# Nanobody variants against a bacterial glutaredoxin domain-containing protein

Our target was a bacterial glutaredoxin domain-containing protein: MTQSSETTVTIYTHPDCAYSSAAKMDYRHRGVSFVEIDVSKERDKIDDLLSLTGGERVTPVIVENGEATIGFKGGN

We started from this nanobody: QVQLVESGGGMVQPGGSLRLSCAASGFTVYDYYMSWVRRAPGKGPEWVSTIRSGSTITYYADSVKGRFTISRDNAKNTLYLQMNSLKPEDTALYYCARTDRKGNKIHINHYWGQGTQVTVSS

Computed backbone of the complex, before any changes:
Amino acid sequence: MTQSSETTVTIYTHPDCAYSSAAKMDYRHRGVSFVEIDVSKERDKIDDLLSLTGGERVTPVIVENGEATIGFKGGN
Amino acid sequence: QVQLVESGGGMVQPGGSLRLSCAASGFTVYDYYMSWVRRAPGKGPEWVSTIRSGSTITYYADSVKGRFTISRDNAKNTLYLQMNSLKPEDTALYYCARTDRKGNKIHINHYWGQGTQVTVSS
């Protein structure tokens, strides 16, 4: 039985963003693994964030199942 | 069918200007976030500029701010990138892209054109 090589959940975060913290906590609580990209530390990833959002410098951005969602539970 | 065709690239000296065009068919450009993205040799894609669906709100990468202007002509269903004060660092293959976005949900599979080459050299 091959395990799903399922899409990796990636969360773009900023340490000053409460909704980024809330998103990480929610995914951890549900036992869903994710890759965090802290844009304050990985500044070369800011261009990737802007490409996803069409120029908006916002966090969190959650990439899951071929879709990017801006915000978490209505906030960012 | 969605198609995007970029044109207007070429060779230009540093300090020169070019205007890129992106002719769109199969959808109305006004209804979508539309972007320019560039890829230099040996580098990954770099976001350049976006014009927001349904508005005149625009965004620019810091590296092009003040030199590049994104616009669209809704009657021609065409996206433009006016590039002034070009530098060798702007040398790249330039693509226009349609972002499939509804509210805060963005499909990752953007539609892209074939690209148009811009070469800035002395």
């Amino acid at each position: 039985m091959t395990q799903s090589s399922e899409t990796t959940v990636t969360i773009y975060t900023h340490p000053d963003c409460a909704y980024s913290s809330a998103a990480k906590m929610d995914y951890r609580h549900r036992g869903v693994s994710f890759v965090e990209i802290d844009v304050s530390k990985e500044r070369d990833k800011i261009d990737d964030l802007l490409s996803l959002t069409g120029g908006e410098r916002v966090t969190p951005v959650i990439v899951e199942n071929g879709e990017a969602t801006i915000g978490f539970k209505g906030g960012n | 069918q969605v198609q995007l065709v970029e044109s207007g690239g070429g060779m230009v000296q540093p300090g020169g200007s070019l205007r890129l065009s992106c002719a769109a068919s199969g959808f109305t450009v006004y209804d979508y976030y539309m972007s320019w993205v560039r890829r230099a040799p040996g580098k990954g894609p770099e976001w350049v500029s976006t014009i927001r669906s349904g508005s005149t709100i625009t965004y620019y990468a810091d590296s092009v701010k003040g030199r590049f202007t994104i616009s669209r002509d809704n009657a021609k269903n065409t996206l433009y990138l006016q590039m002034n004060s070009l530098k060798p660092e702007d040398t790249a293959l330039y693509y226009c892209a349609r972002t499939d976005r509804k509210g805060n949900k963005i499909h990752i599979n953007h539609y892209w054109g074939q690209g148009t080459q811009v070469t800035v050299s002395s």

Every structure and every change in binding described here came from prediction, and none was measured.

## CDR1 and the target loop around G54

We began with Y33N in the nanobody's CDR1, numbering sequentially along the chain. The tyrosine only grazed target residues T53, G54 and E56. With asparagine, predicted binding was far weaker, and the starting design remained the current lead. No reliable binding arrangement emerged. Such light contacts hardly explained the loss, though the aromatic ring may have supported the surrounding binding surface.

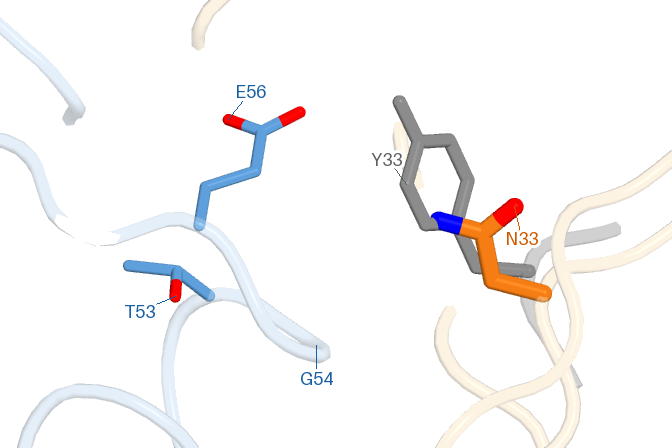
Y33N near T53, G54 and E56, with the old side chain gray, the new one orange and the target's residues blue. Throughout, dashed lines are the polar contacts of just the one model drawn; only those that persist from model to model count as bonds in the text.

## CDR3 beside the target's G66

Next came I108T, in CDR3. The isoleucine lay against target V63, G66, E67 and A68, and its backbone hydrogen-bonded to that of G66. Predicted binding was stronger, making this the current lead. Threonine kept the backbone bond and added a side-chain hydrogen bond to the G66 backbone, which plausibly outweighed the lost contact with V63 and A68. Elsewhere, nanobody I106 reached target L52, while nanobody R52 and Y59 lost their contacts with target E56 and G55, respectively.

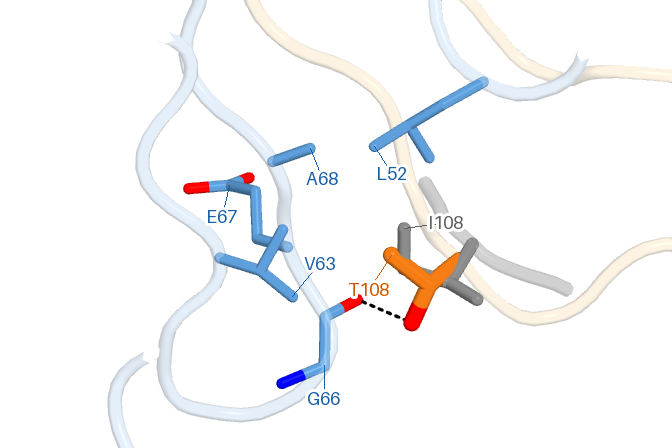
I108T among target residues V63, G66, E67 and A68.

T108D then replaced that threonine, hydrogen-bonded to target G66 and resting against E67. This substitution was expected to reduce affinity sharply, and the nanobody could no longer be placed with confidence. Aspartate lacks a hydroxyl to donate a hydrogen bond, and its negative charge probably sat poorly beside E67.

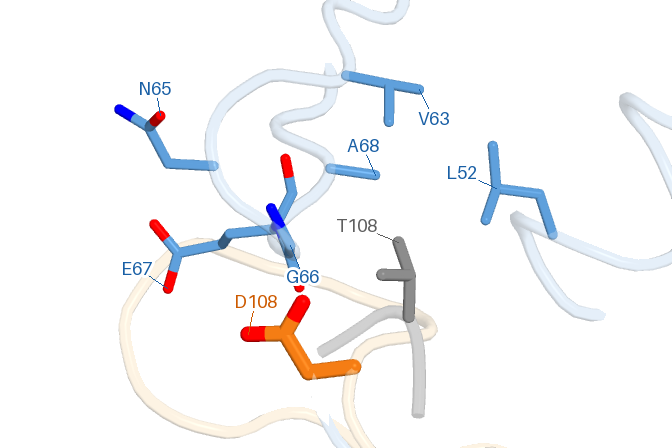
T108D laid onto the earlier design's pose, near target V63, G66 and E67.

Another variant paired T108P, at the same G66 contact, with N109E, whose asparagine touched target T2. Predicted binding was much weaker, with no dependable complex. Proline has no backbone NH to donate, and glutamate added charge near an acidic stretch of the target, so either could have been responsible.

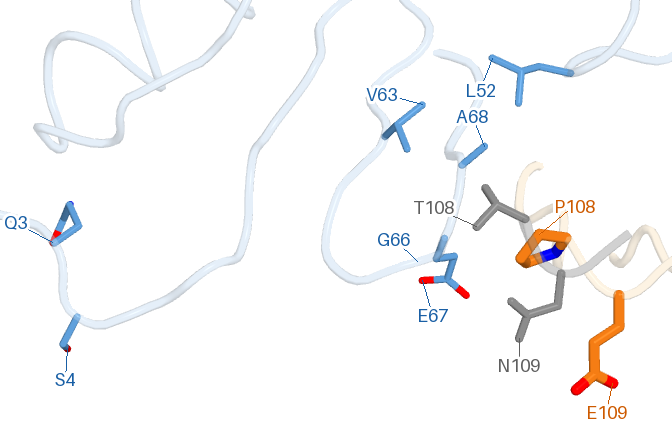
T108P and N109E with target residues Q3, S4, G66 and E67.

What about the threonine's neighbours? H107R changed a histidine that brushed target G66 and E67, and N109S changed the asparagine against target T2. Predicted binding was essentially unchanged, so we kept the current lead. Arginine remained as peripheral as histidine, and serine found no lasting partner, which suggested that the T2 contact mattered little.

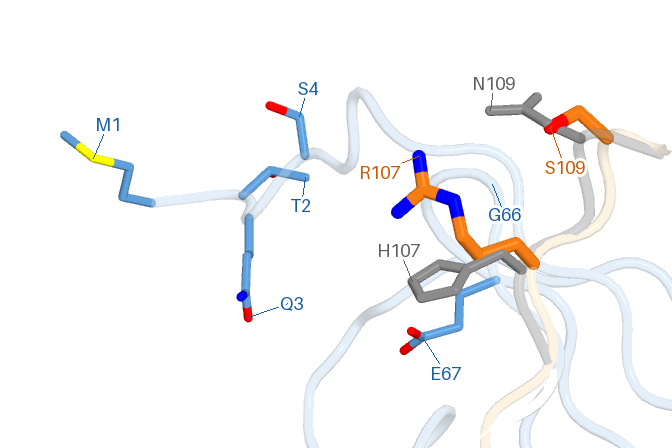
H107R and N109S near target T2, G66 and E67.

## The target's helix end and neighbouring strand

We then combined H107R with T99L, also in CDR3. The histidine skimmed target G66 and E67, while T99 lightly touched S51 and L52 near the end of a target helix. The pair was expected to enhance affinity, and both substitutions entered the current lead. Leucine made glancing contact from S51 through G54, and arginine only brushed G66. Better filling of the space beside the helix was a possible reason, but leucine was never tested without the arginine.

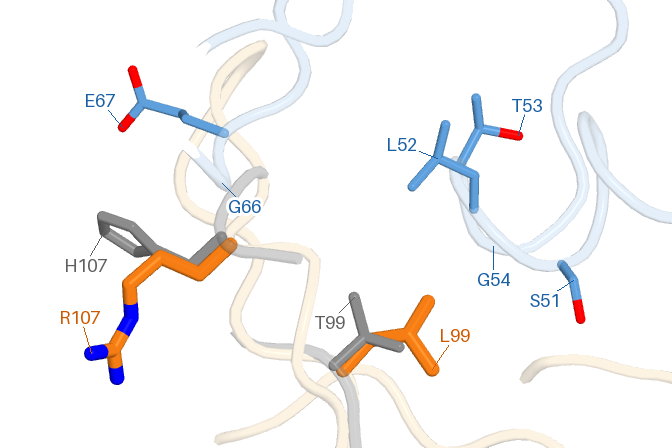
T99L and H107R with target residues S51 to G54, G66 and E67.

T50K and K105L came together. In CDR2, T50 sat against target G54 and hydrogen-bonded to its backbone; in CDR3, K105 lay along target E67 and T69, hydrogen-bonding to the latter. Predicted binding fell steeply, and no convincing complex formed. Lysine may have been too long for the space at G54, or leucine may have removed useful polar contacts.

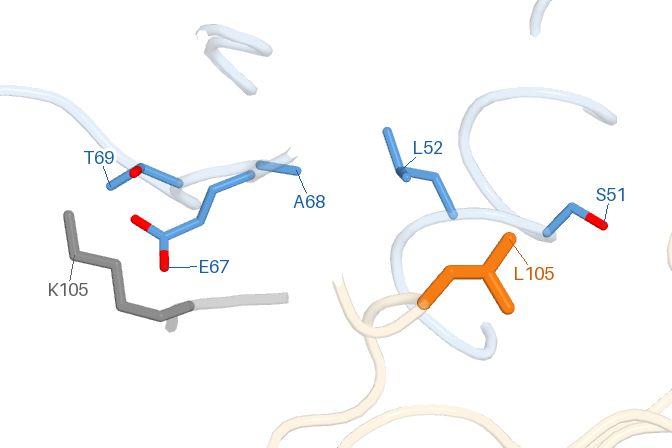
K105L laid onto the earlier design's pose, beside target E67, A68 and T69.

L99Y put an aromatic ring in place of the leucine that skimmed target S51 through G54. Predicted affinity stayed about level, and leucine was retained. Tyrosine did hydrogen-bond to the S51 backbone and settle against S51 and G54, but nanobody K105 lost its packing with target T69. The gains and losses may have cancelled.

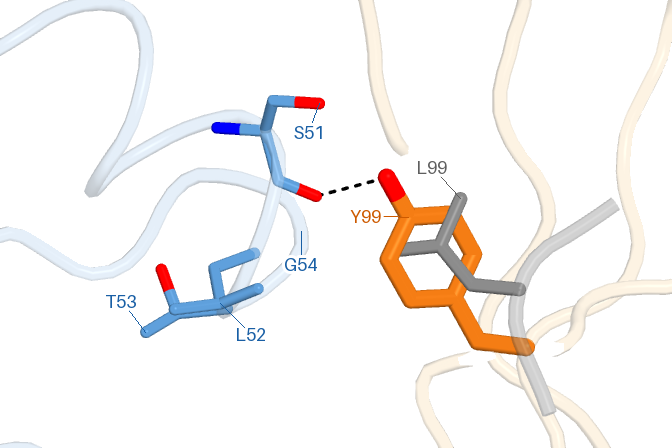
L99Y beside target S51, L52, T53 and G54.

With T108A, we trimmed the threonine that now touched target L52, G66 and E67 and hydrogen-bonded to G66. The result was far weaker predicted binding. Alanine preserved the backbone-to-backbone bond but lost both the side-chain bond and the packing. Backbone pairing alone was apparently not enough here.

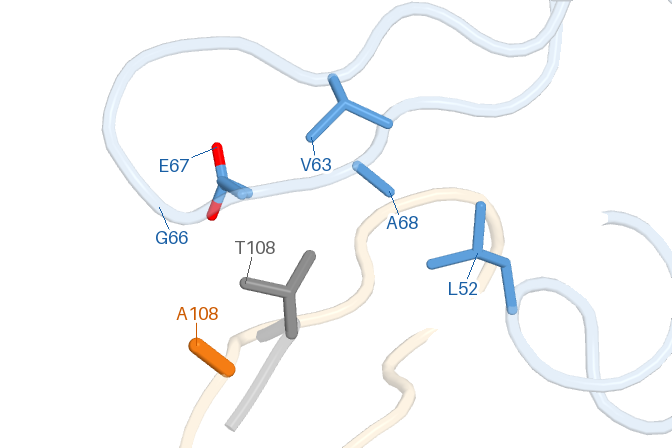
T108A among target residues L52, G66 and E67.

## CDR2 and CDR3 along the target's loops and strand

Y59E changed a CDR2 tyrosine that rested on target G55. Predicted binding strengthened, and the glutamate joined the current lead. It made only faint contact with G55 and gained no new partner, so the contacts left this improvement unexplained.

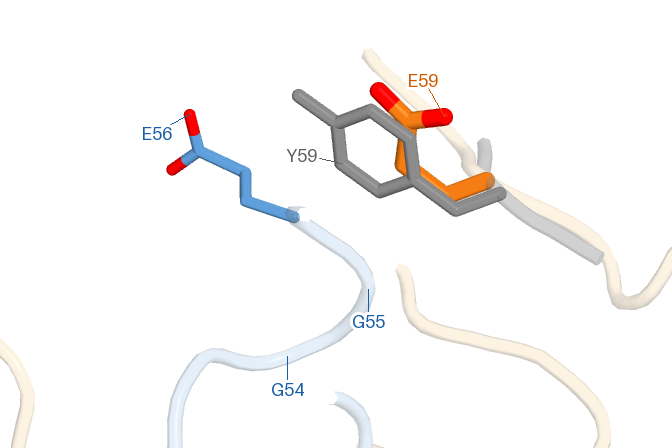
Y59E beside target G54, G55 and E56.

Back in CDR3, we paired T108L with H110L. The threonine bonded to target G66 and touched E67, while the histidine just reached target S51 and L52. This variant was expected to reduce affinity and was set aside. L108 kept the backbone bond and the packing but lacked the hydroxyl's hydrogen bond, and L110 had no consistent contact. Nanobody I106 also slipped away from target T53. Any of these losses could have contributed.

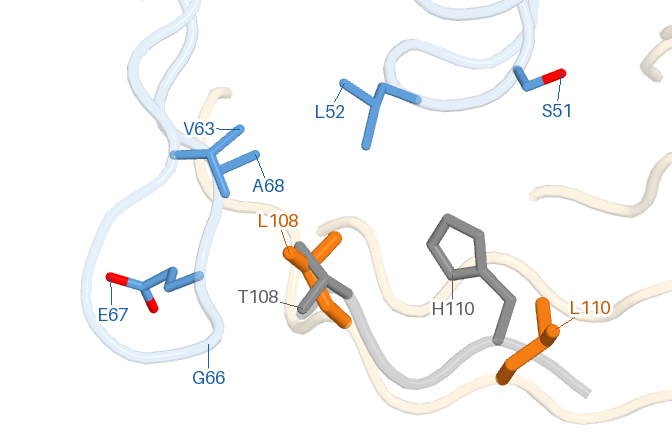
T108L and H110L with target S51, L52, G66 and E67.

The next pair was T50S and I106Y. T50 hydrogen-bonded to target G54, while I106 nestled against target T53, A68 and I70, its backbone paired with A68. Modelled binding was much weaker, and the nanobody's position became uncertain. Tyrosine may have overcrowded that patch, although the loss of threonine's methyl group could also have mattered.

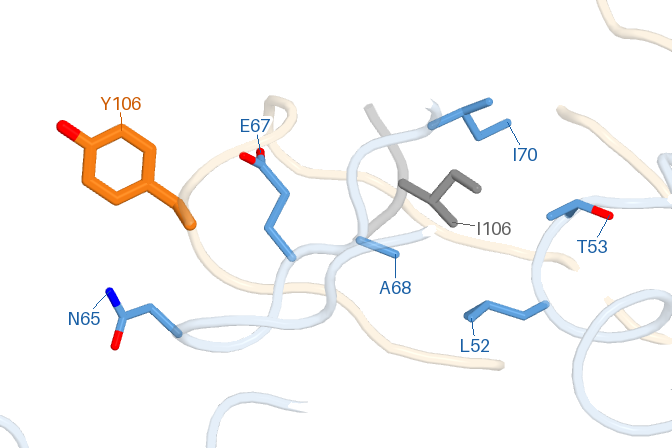
I106Y laid onto the earlier design's pose, among target T53, A68 and I70.

R101Q altered a CDR3 arginine that formed a salt bridge with target E56 and a hydrogen bond to the backbone of target T53. Predicted affinity dropped heavily, leaving no trustworthy binding arrangement. Glutamine is shorter and neutral, so the site probably depended on arginine's charge, its reach, or both.

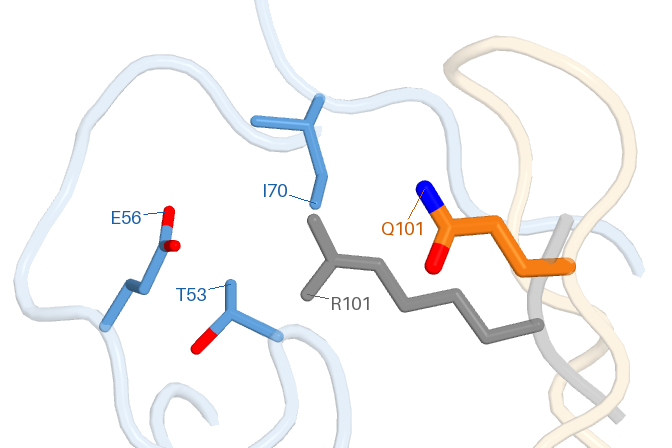
R101Q with target residues T53, E56 and I70.

We then tried Y33W together with T108I. The tyrosine grazed target T53, and the threonine touched target G66 and E67 while hydrogen-bonding to G66. Predicted binding was stronger, and this variant became the current lead. Tryptophan lay against target G54, while isoleucine kept the backbone bond and traded the hydroxyl's bond for contact with target L52. The salt bridge from nanobody R52 to target E56 also returned. Since threonine had earlier outperformed isoleucine, the larger ring was a tempting explanation, but neither substitution was isolated in this background.

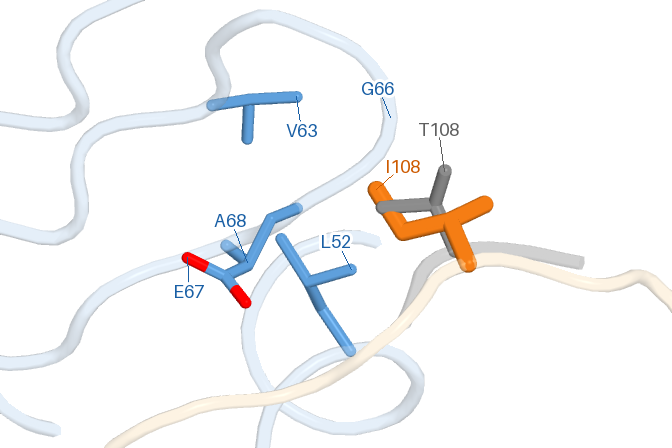
T108I among target residues L52, V63, G66 and E67.

## CDR3 against the target's A68 and I70

N104L and I106E changed residues whose backbones paired with the target strand. N104 bonded to and touched target I70, while I106 bonded to target A68 and leaned on both A68 and I70. Together they were expected to reduce affinity greatly, and no reliable complex emerged. A carboxylate against that nonpolar patch was a likely problem, though the leucine's share remained unknown.

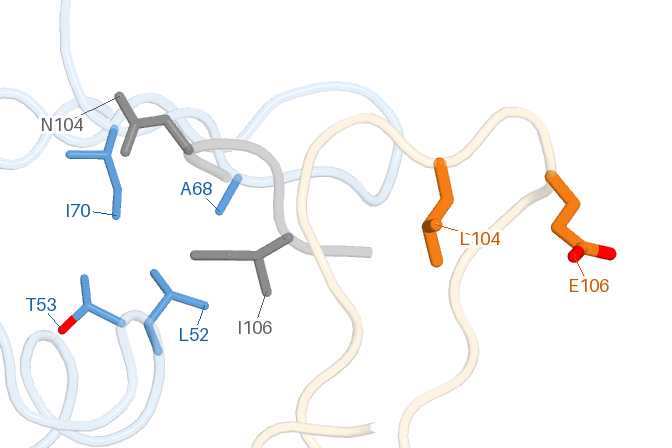
I106E and N104L laid onto the earlier design's pose, near target A68 and I70.

I106D changed only the isoleucine that sat against target A68 and I70. Predicted binding was again far weaker, with no well-defined placement on the target. Here the loss belonged to position 106, probably because aspartate gave up hydrophobic contact and would be costly to strip of water.

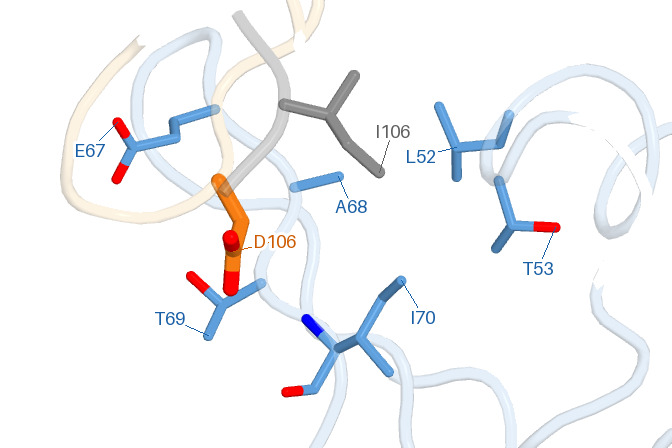
I106D laid onto the earlier design's pose, near target L52, T53, A68 and I70.

## The interface as a whole

The best design carried Y33W, Y59E, T99L and H107R, with isoleucine back at position 108. Its predicted binding was far stronger than the starting design's, and its interface was modelled with confidence.

Its sequence was: QVQLVESGGGMVQPGGSLRLSCAASGFTVYDYWMSWVRRAPGKGPEWVSTIRSGSTITEYADSVKGRFTISRDNAKNTLYLQMNSLKPEDTALYYCARLDRKGNKIRINHYWGQGTQVTVSS

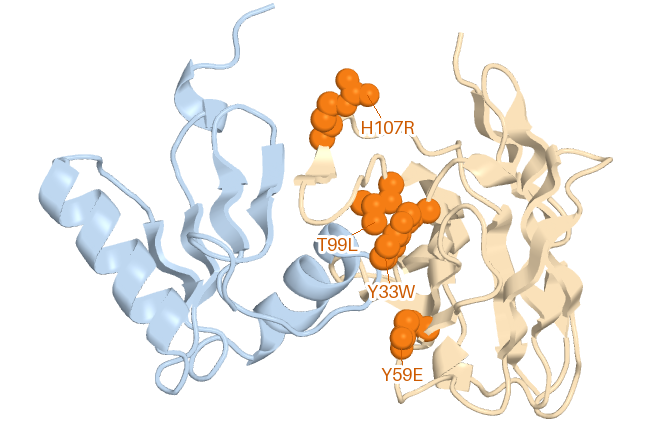
The whole final complex, with the target pale blue, the nanobody pale orange and the side chains that differ from the start as orange spheres.

So what did this target want? The predictions favored a CDR3 running along its strand, with the backbones of nanobody positions 104, 106 and 108 bonded to target I70, A68 and G66, and nanobody K105 lying over target E67 and T69. Position 106 did best with hydrophobic isoleucine. Position 108 suited a beta-branched side chain, either threonine with its extra hydrogen bond or isoleucine with its broader packing.

Around the target's T53 to E56, the predictions favored arginine at nanobody position 101, joined by nanobody R52 in pairing with the glutamate. They also favored an aromatic residue at 33 and retained the small, hydrogen-bonding T50, while framework W47 covered target L50, S51, G54 and G55. Leucine and tyrosine served about equally at 99, and glutamate was preferred to tyrosine at 59 for no evident reason.

The substitutions to avoid, by these predictions, were aspartate at 106 or 108, alanine at 108, asparagine at 33 and glutamine at 101. Lysine at 50, tyrosine or glutamate at 106, and proline or leucine at 108 also looked risky, though each appeared only alongside another substitution.